# Shaping a minibinder against a cyanobacterial recombinase

An arginine, long and positively charged, stood on a strand of our target, amid threonines, lysines and small nonpolar residues. That target was a tyrosine-type recombinase/integrase from Cyanobacteriota, possibly just one domain, and its partner was a 67-residue minibinder.

The target sequence: MKVDRHGQAKVLTVDEAKLLFDAFPSDRDRALFGICLFTGCRVNEACTMLSAGVFDGSGNVRAKVTIRKANTKGKAETRQVVTHPTLRGYLEAYSSDRGKTHLFPGRHGRGHINPRSADAILRETCDRLSLEGISTHSFRRTALTQMSSAGVPLRVIQEISGHRSLQALQRYLEVSEKQVEAAVGAIGF

The starting binder: DESELIRIKDKNGKPIYDVLFIKEKEDGKIKYEAIIWIVPNPPGPPTLYELTKEEFEEFKKLVRELQ

Co-folded model of the target and the binder:
Amino acid sequence: MKVDRHGQAKVLTVDEAKLLFDAFPSDRDRALFGICLFTGCRVNEACTMLSAGVFDGSGNVRAKVTIRKANTKGKAETRQVVTHPTLRGYLEAYSSDRGKTHLFPGRHGRGHINPRSADAILRETCDRLSLEGISTHSFRRTALTQMSSAGVPLRVIQEISGHRSLQALQRYLEVSEKQVEAAVGAIGF
Amino acid sequence: DESELIRIKDKNGKPIYDVLFIKEKEDGKIKYEAIIWIVPNPPGPPTLYELTKEEFEEFKKLVRELQ
């Protein structure tokens, strides 16, 4: 038994992760904890994910999933992580049960799953497997070790998401619309 | 919490944008956002816009006209 006396979660072995994911009771749980493991996000970030950040407008799993960063200062930020092939499989299996807004709906389809409920699911599954010392933090700790070696990129992209305005958005869409109109006019007659 | 995802296509039917309109209730307050993905191969993360209620409704109308 390996439980840090300060309450820190253990890092999962490959074998422990395989046992755990096979034992989760639903495709929802595999998708939820798969996001934690394969992106390194916090459990509350996984719980609040939007379906549109994972599935595109045609219903296909995106090549990169979008995570909204939890931020107490009220500024909205996003981050993308390449969708690991194993995670893609979990997301595809869950696809038909996803919420309209939130990827993981709460009770009666309202809001999103509570992080405390995610904690309870994990604890119950670990109890069935006699796995000790695992918490939702275990997935993030495991992922950070593996993702840093995988070269997940681009801290500079974080600066691009800065200040947003409706005028910038309208200009973005108007340029695209004018380019289409100009192309049609160039066929021209 | 409510949302609508609108896929914009070019004249040949190829998708070029996904635009998500989302209303979220947070601490008794309604937050209005639009998120735009360039599809299929975005050069970077999607752009997120925080909007007033009026901006949200106007922009949704504009985007629907582009469908």
């Amino acid at each position: 038994m390996k439980v840090d006396r300060h309450g820190q979660a253990k890092v999962l072995t490959v074998d422990e992760a395989k046992l755990l994911f096979d034992a989760f009771p639903s495709d929802r749980d595999r998708a939820l904890f798969g996001i934690c493991l394969f992106t390194g996000c916090r459990v509350n970030e996984a719980c609040t994910m939007l379906s549109a950040g994972v599935f595109d407008g045609s219903g296909n799993v995106r090549a990169k999933v979008t995570i909204r960063k939890a931020n107490t200062k009220g500024k909205a930020e996003t981050r993308q992580v390449v969708t690991h092939p194993t995670l893609r499989g979990y997301l595809e299996a869950y696809s038909s049960d996803r919420g309209k807004t939130h990827l993981f709906p709460g009770r009666h389809g309202r809001g999103h799953i509570n992080p405390r409920s995610a904690d309870a699911i994990l604890r119950e599954t670990c109890d069935r497997l006699s796995l000790e010392g695992i918490s939702t933090h275990s997935f993030r700790r495991t992922a950070l070790t593996q993702m840093s070696s995988a070269g997940v990129p681009l801290r500079v992209i974080q600066e691009i998401s800065g200040h947003r305005s409706l005028q910038a958005l309208q200009r973005y869409l108007e340029v695209s619309e004018k380019q289409v109109e100009a192309a049609v006019g160039a066929i021209g007659f | 919490d409510e949302s609508e995802l609108i896929r914009i296509k070019d004249k040949n039917g190829k998708p070029i944008y996904d635009v998500l309109f989302i209303k979220e209730k947070e601490d008794g307050k309604i937050k209005y956002e639009a998120i735009i993905w360039i599809v299929p191969n975005p050069p970077g993360p999607p752009t997120l816009y925080e909007l007033t209620k009026e901006e949200f409704e106007e922009f949704k109308k504009l985007v629907r006209e582009l469908q």

Nobody measured binding here; every structure and outcome came from computer prediction. Each variant was built on the best design so far and compared with it.

## 1. T47D

We began with Thr47, on the binder's fourth strand. It had no contacts to speak of, since the starting design could not be placed reliably on the target.

With T47D, predicted affinity increased, and we kept the change. Asp47 formed no lasting contact, so the contacts left this gain unexplained.

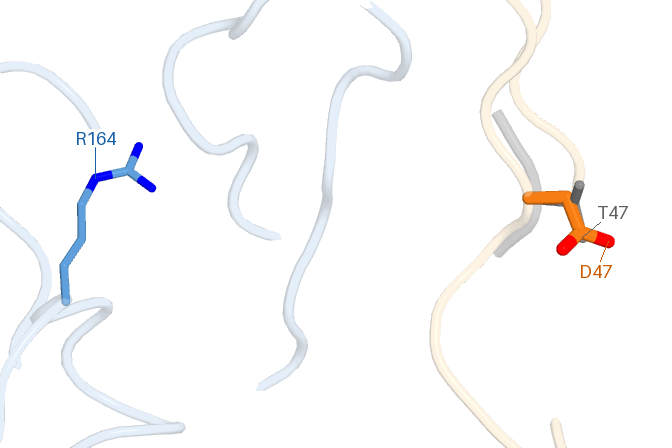
The binder's T47D near target Arg164, with the old side chain gray, the new one orange and target residues blue. Only one of the repeated predictions is pictured each time, with dashes for its possible hydrogen bonds; the description keeps to bonds found in a majority of the models.

## 2. E2Y+E33L

Two binder glutamates changed together. Glu2, on the first strand, had grazed target Thr101, while Glu33, on the third, had formed a salt bridge with target Arg68.

This variant was expected to be a weaker binder and was dropped. It had no dependable pose. Leucine cannot pair with arginine's charge, which may have mattered, but neither change was tested alone.

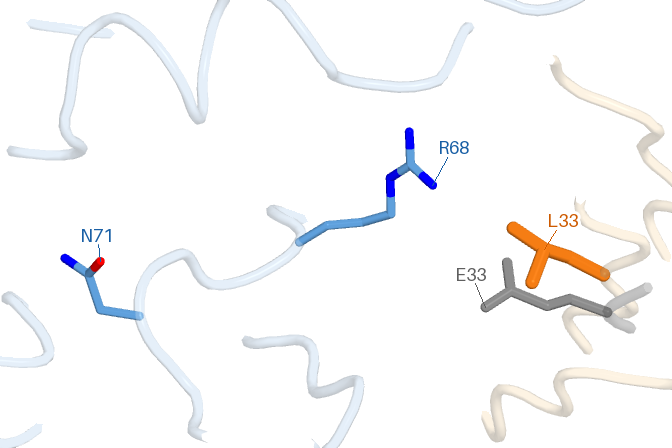
The binder's E33L beside target Arg68 and Asn71.

## 3. L48E

On the binder's fourth strand, Leu48 had rested against target Ala76 and Thr78.

Making it glutamate left predicted affinity essentially unchanged, so leucine stayed. The binder shifted, and Glu48 formed a salt bridge with target Arg68 and a hydrogen bond to Thr78. Meanwhile, binder Glu24 lost its bridge to that arginine, and binder Pro46 its backbone hydrogen bond to that threonine. Gains and losses apparently cancelled.

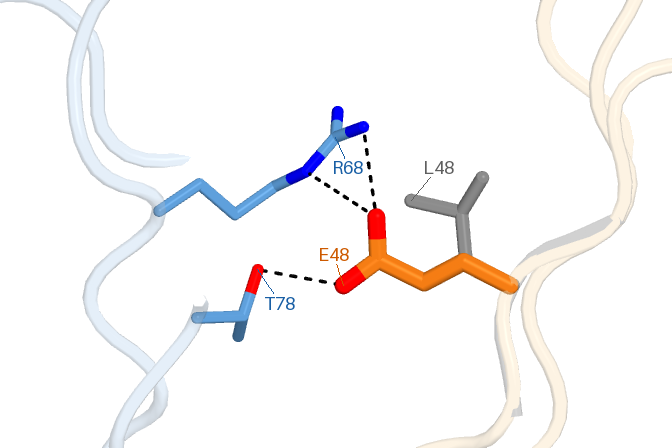
L48E with target Arg68 and Thr78, the old binder overlaid on the new pose.

## 4. I22L+E24D

Next came the binder's second strand, where Ile22 had leaned on target Leu50 and Thr101, and Glu24 had paired with target Arg68.

The modelled interaction held roughly steady, and neither change was kept. Leu22 retained only target Leu50, and the shorter Asp24 found no regular partner. Binder Pro46 and Leu48 lost contacts too. The contacts did not explain why these losses cost so little.

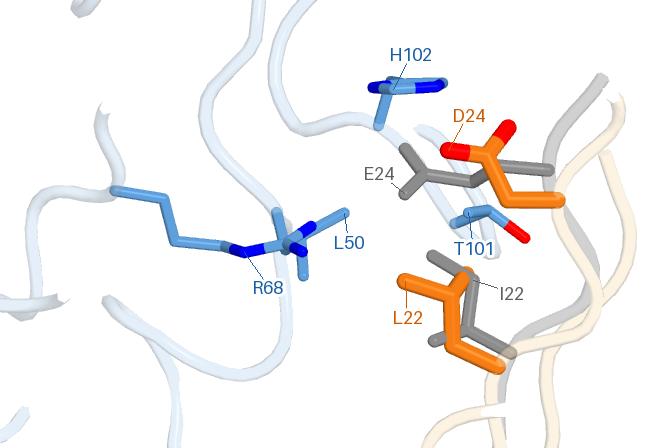
The binder's I22L+E24D with target Leu50, Arg68, Thr101 and His102.

## 5. R7I+P43L

Arg7, on the binder's first strand, had lain against target Asp56 and Gly57, with a salt bridge to Asp56 and a hydrogen bond to Ser58. Pro43, in a binder loop, had no consistent contact.

By the model, this variant was more likely to bind, and it became the best design so far. Ile7 kept only the packing on target Gly57, Leu43 gained no partner, and binder Ser3, Leu5 and Pro46 each lost a contact. Exposed polar pairs compete with water and can be worth little, but the source of the gain remained unclear.

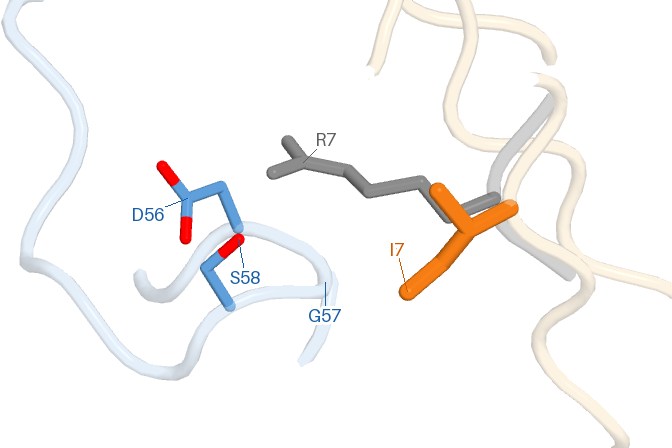
The binder's R7I at target Asp56, Gly57 and Ser58.

## 6. L20F+I35F

Binder Leu20, on the second strand, had touched target Ala52, and Ile35, on the third, had only just reached target Leu50.

With both as phenylalanine, the modelled interaction got stronger, and we carried them forward. Both rings met target Leu50, and Phe20 still covered Ala52. Binder Leu48 regained target Ala76, although binder Ser3, Trp37 and Pro46 each gave up a contact. Together, the larger side chains probably buried this nonpolar patch more fully.

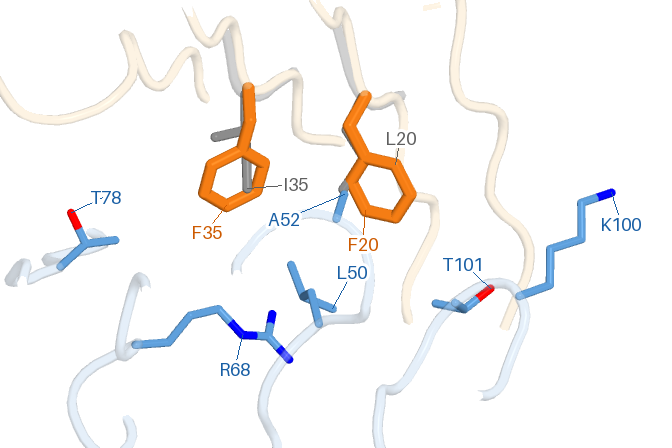
The binder's L20F+I35F among target Leu50, Ala52, Arg68, Thr78, Lys100 and Thr101.

## 7. W37F

Trp37, on the binder's third strand, had covered target Ala52, Gly53 and Arg62.

Predicted affinity decreased sharply with phenylalanine, so tryptophan stayed. The model could no longer settle on a pose. Alanine and glycine leave a shallow surface that suits a broad ring system, and a single ring was probably too small.

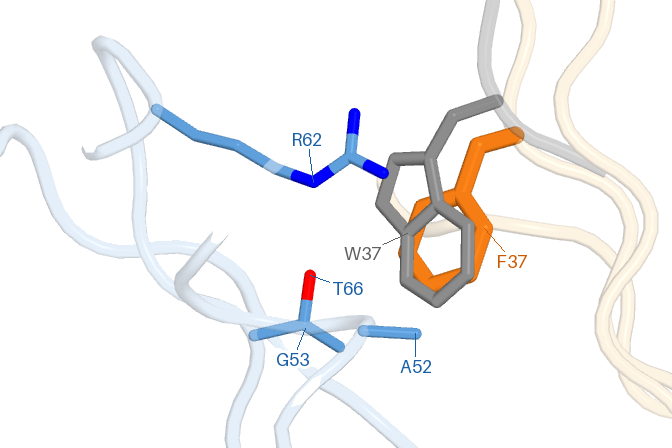
The binder's W37F with target Ala52, Gly53, Arg62 and Thr66.

## 8. W37Q

The same binder tryptophan, lying over target Ala52, Gly53 and Arg62, now became glutamine.

We were left with a design expected to be a much weaker binder, and discarded it. Its placement was again uncertain. Glutamine can donate a hydrogen bond, as tryptophan can, but like phenylalanine it lacks the broad double ring that this spot seemed to need.

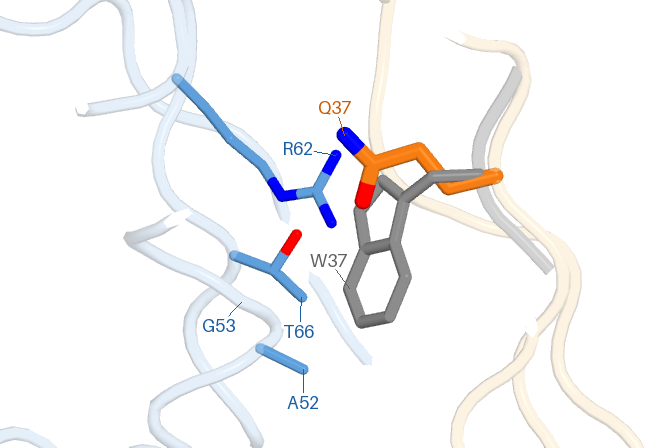
W37Q overlaid on the earlier design's pose, with target Ala52, Gly53, Arg62 and Thr66.

## 9. I7L+W37Y+P45Q+L48W

Here four binder residues changed. Ile7 had touched target Gly57, Trp37 the patch around Ala52, the loop residue Pro45 target Gln80, and Leu48 target Ala76.

The model made this variant far less likely to bind, and it was set aside. No trustworthy pose emerged. Losing Trp37 was a plausible cause, given the previous two variants, though the other changes could have contributed.

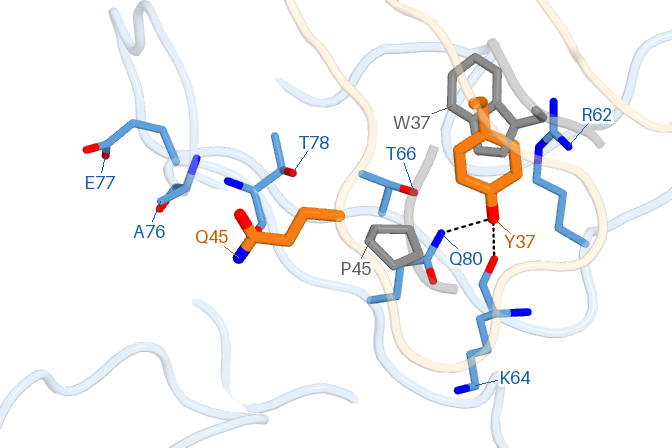
The binder's W37Y+P45Q with target Arg62, Lys64, Thr66, Ala76, Glu77, Thr78 and Gln80.

## 10. I8V+L48E

Ile8, on the binder's first strand, had no regular partner, while Leu48 had sat against target Ala76.

The modelled interaction got weaker, and we kept neither change. Val8 remained unengaged, and Glu48 hydrogen-bonded to target Thr78. Binder Glu33, Trp37 and Pro46 gained contacts, but binder Asp1, Ile22 and Glu50 lost theirs to target His102, Leu50 and Ala76, respectively. L48E alone had been neutral earlier, so either I8V or the altered background may have tipped the balance.

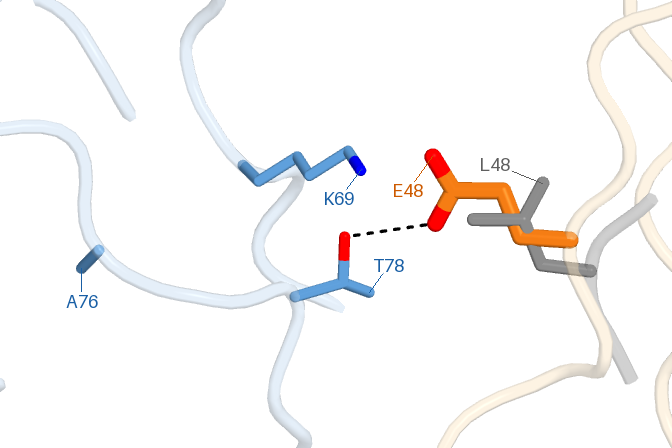
The binder's L48E near target Lys69, Ala76 and Thr78.

## 11. E24Q+V39A+L48M+E50K

Binder Glu24 had paired with target Arg68, and Val39, in a loop, had brushed target Asp56 and Arg62. Binder Leu48 and Glu50 had both touched target Ala76, the glutamate also hydrogen-bonding to its backbone.

Predicted affinity fell steeply, and the variant was dropped. It had no reliable pose. Removing two acids and adding a lysine plausibly clashed with this positively charged site, but no single change could be blamed.

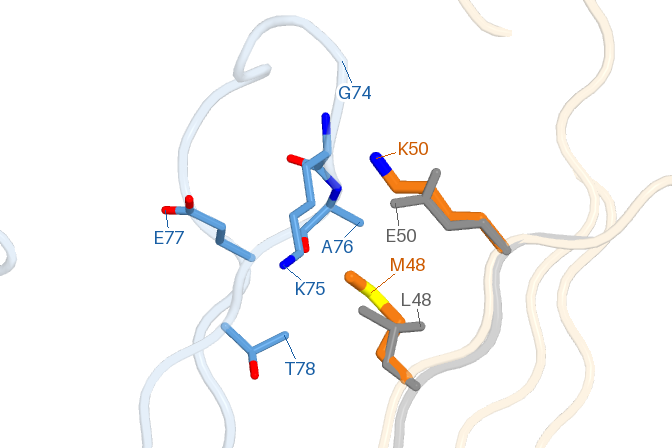
E50K+L48M overlaid on the earlier design's pose, beside target Gly74, Lys75, Ala76, Glu77 and Thr78.

## 12. E26I+P40A+P46V+L48E

Binder Glu26, on the second strand, had skimmed target Asn71. Of two loop prolines, Pro40 had no steady partner and Pro46 had grazed target Thr66 and Gln80. Leu48 had contacted target Ala76.

This combination was expected to be a stronger binder, and all four changes went forward. Ile26 and Ala40 added no contacts. Val46 packed against target Gln80 and made a backbone hydrogen bond to it, while Glu48 bonded to target Thr78. Binder Asp18, Glu33 and Trp37 gained contacts, and Ile22 and Glu50 lost some. Replacing proline frees a backbone NH, so P46V may have helped, though it was never isolated.

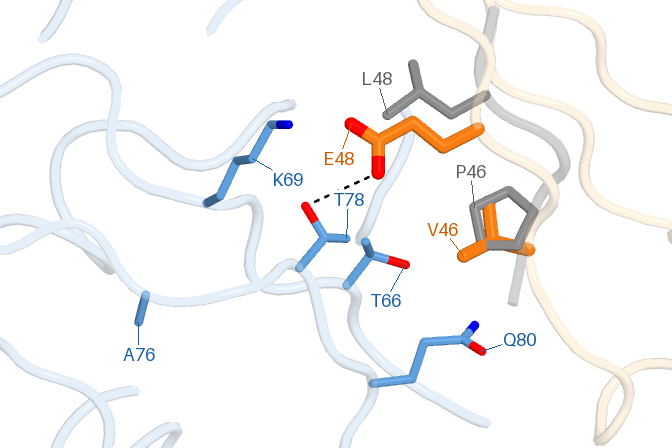
The binder's P46V+L48E with target Thr66, Lys69, Ala76, Thr78 and Gln80.

## 13. I7V+F35G+G44S+E48K

Binder Ile7 had rested on target Gly57, and Phe35 on target Leu50. The binder's loop residue Gly44 had lightly touched target Lys64 and Gln80, and Glu48 had hydrogen-bonded to target Thr78.

The modelled interaction became much weaker, so we discarded these changes. The pose was unresolved. Glycine removes a packing ring and can destabilize a strand, while lysine adds positive charge near a basic surface; either could have contributed.

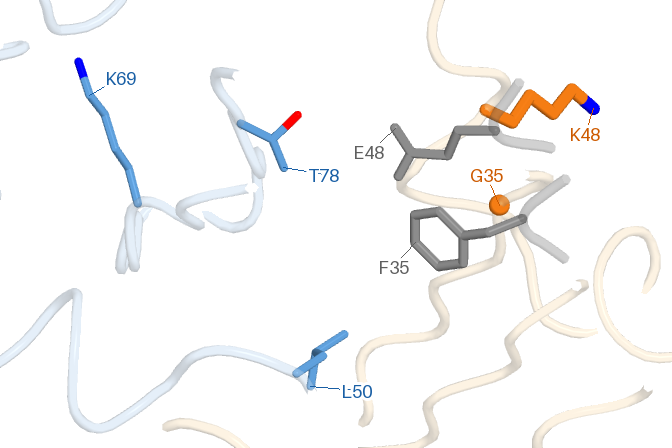
The binder's E48K+F35G with target Leu50, Lys69 and Thr78.

## 14. D18L+V46T

Asp18, on the binder's second strand, had packed and formed a salt bridge with target Arg62, and hydrogen-bonded to the Gly57 backbone. Binder Val46 had engaged target Gln80.

By the model, binding became much less likely, and the pair was dropped. No convincing pose remained. Leucine can make neither of aspartate's polar bonds, whereas threonine roughly preserves valine's shape, so D18L was the likelier, though unproven, cause.

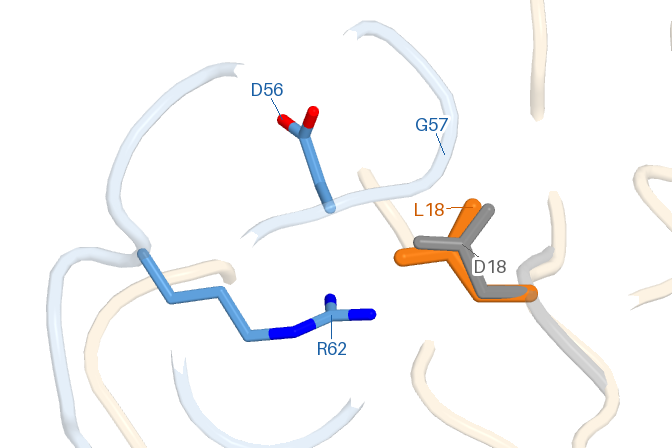
D18L overlaid on the earlier design's pose, with target Asp56, Gly57 and Arg62.

## 15. E50V

By now Glu50, on the binder's fourth strand, had no persistent contact with the target.

Valine there increased predicted affinity, and we kept it. Val50 and binder Glu48 both settled against target Ala76, and binder Ile22 regained target Leu50. Binder Glu33 lost its salt bridge to target Arg68, and Trp37 its hydrogen bond to Thr66. A compact, strand-favoring side chain probably suited the alanine better than an unpaired charge did.

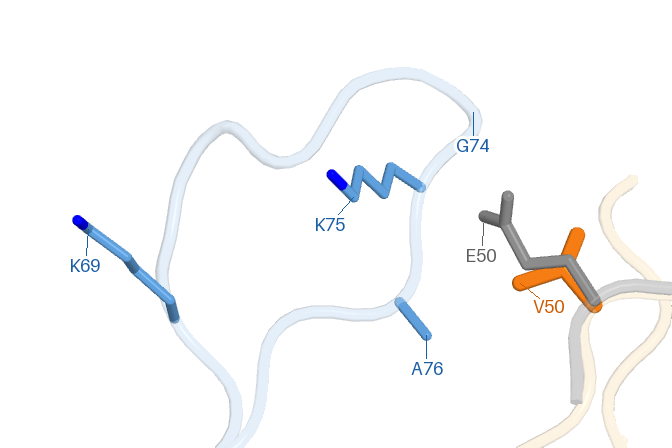
The binder's E50V near target Lys69, Gly74, Lys75 and Ala76.

## What this target wants

That last variant was the best overall, with a confidently modelled interface and far higher predicted affinity than the start.

Its sequence: DESELIIIKDKNGKPIYDVFFIKEKIDGKIKYEAFIWIVANPLGPVDEYVLTKEEFEEFKKLVRELQ

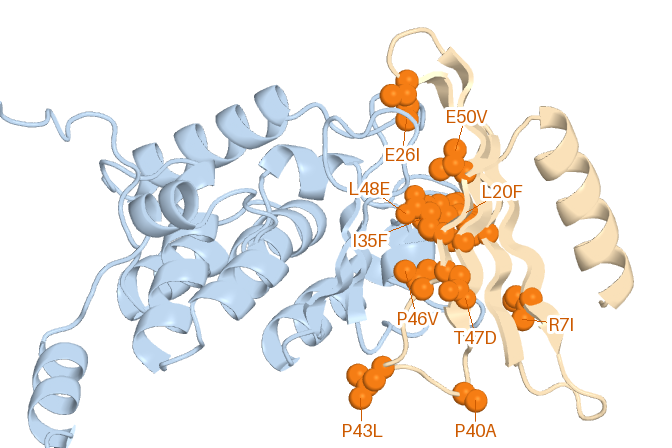
The final complex, with the target pale blue, the binder pale orange and side chains that differ from the start as orange spheres.

The predictions favored a nonpolar center. Binder Trp37 over target Ala52, Gly53 and Arg62 had the clearest support. Beside it, Phe20, Ile22 and Phe35 gathered around target Leu50. Compact nonpolar residues suited the edges, with binder Ile7 on target Gly57 and Val50 on target Ala76.

Around that center, the favored design offered acids and hydrogen bonds. Binder Asp18 and Glu24 paired with target Arg62 and Arg68, although shortening Glu24 was tolerated in one variant. Binder Glu48 bonded to target Thr78, while the backbones of binder Ser3, Leu43 and Val46 met target Lys100, Lys64 and Gln80.

Above all, the predictions argued against replacing binder Trp37. Less certainly, since these changes came in groups, they disfavored stripping the ring from position 35, removing the acid at 18, or putting lysine at 48 or 50.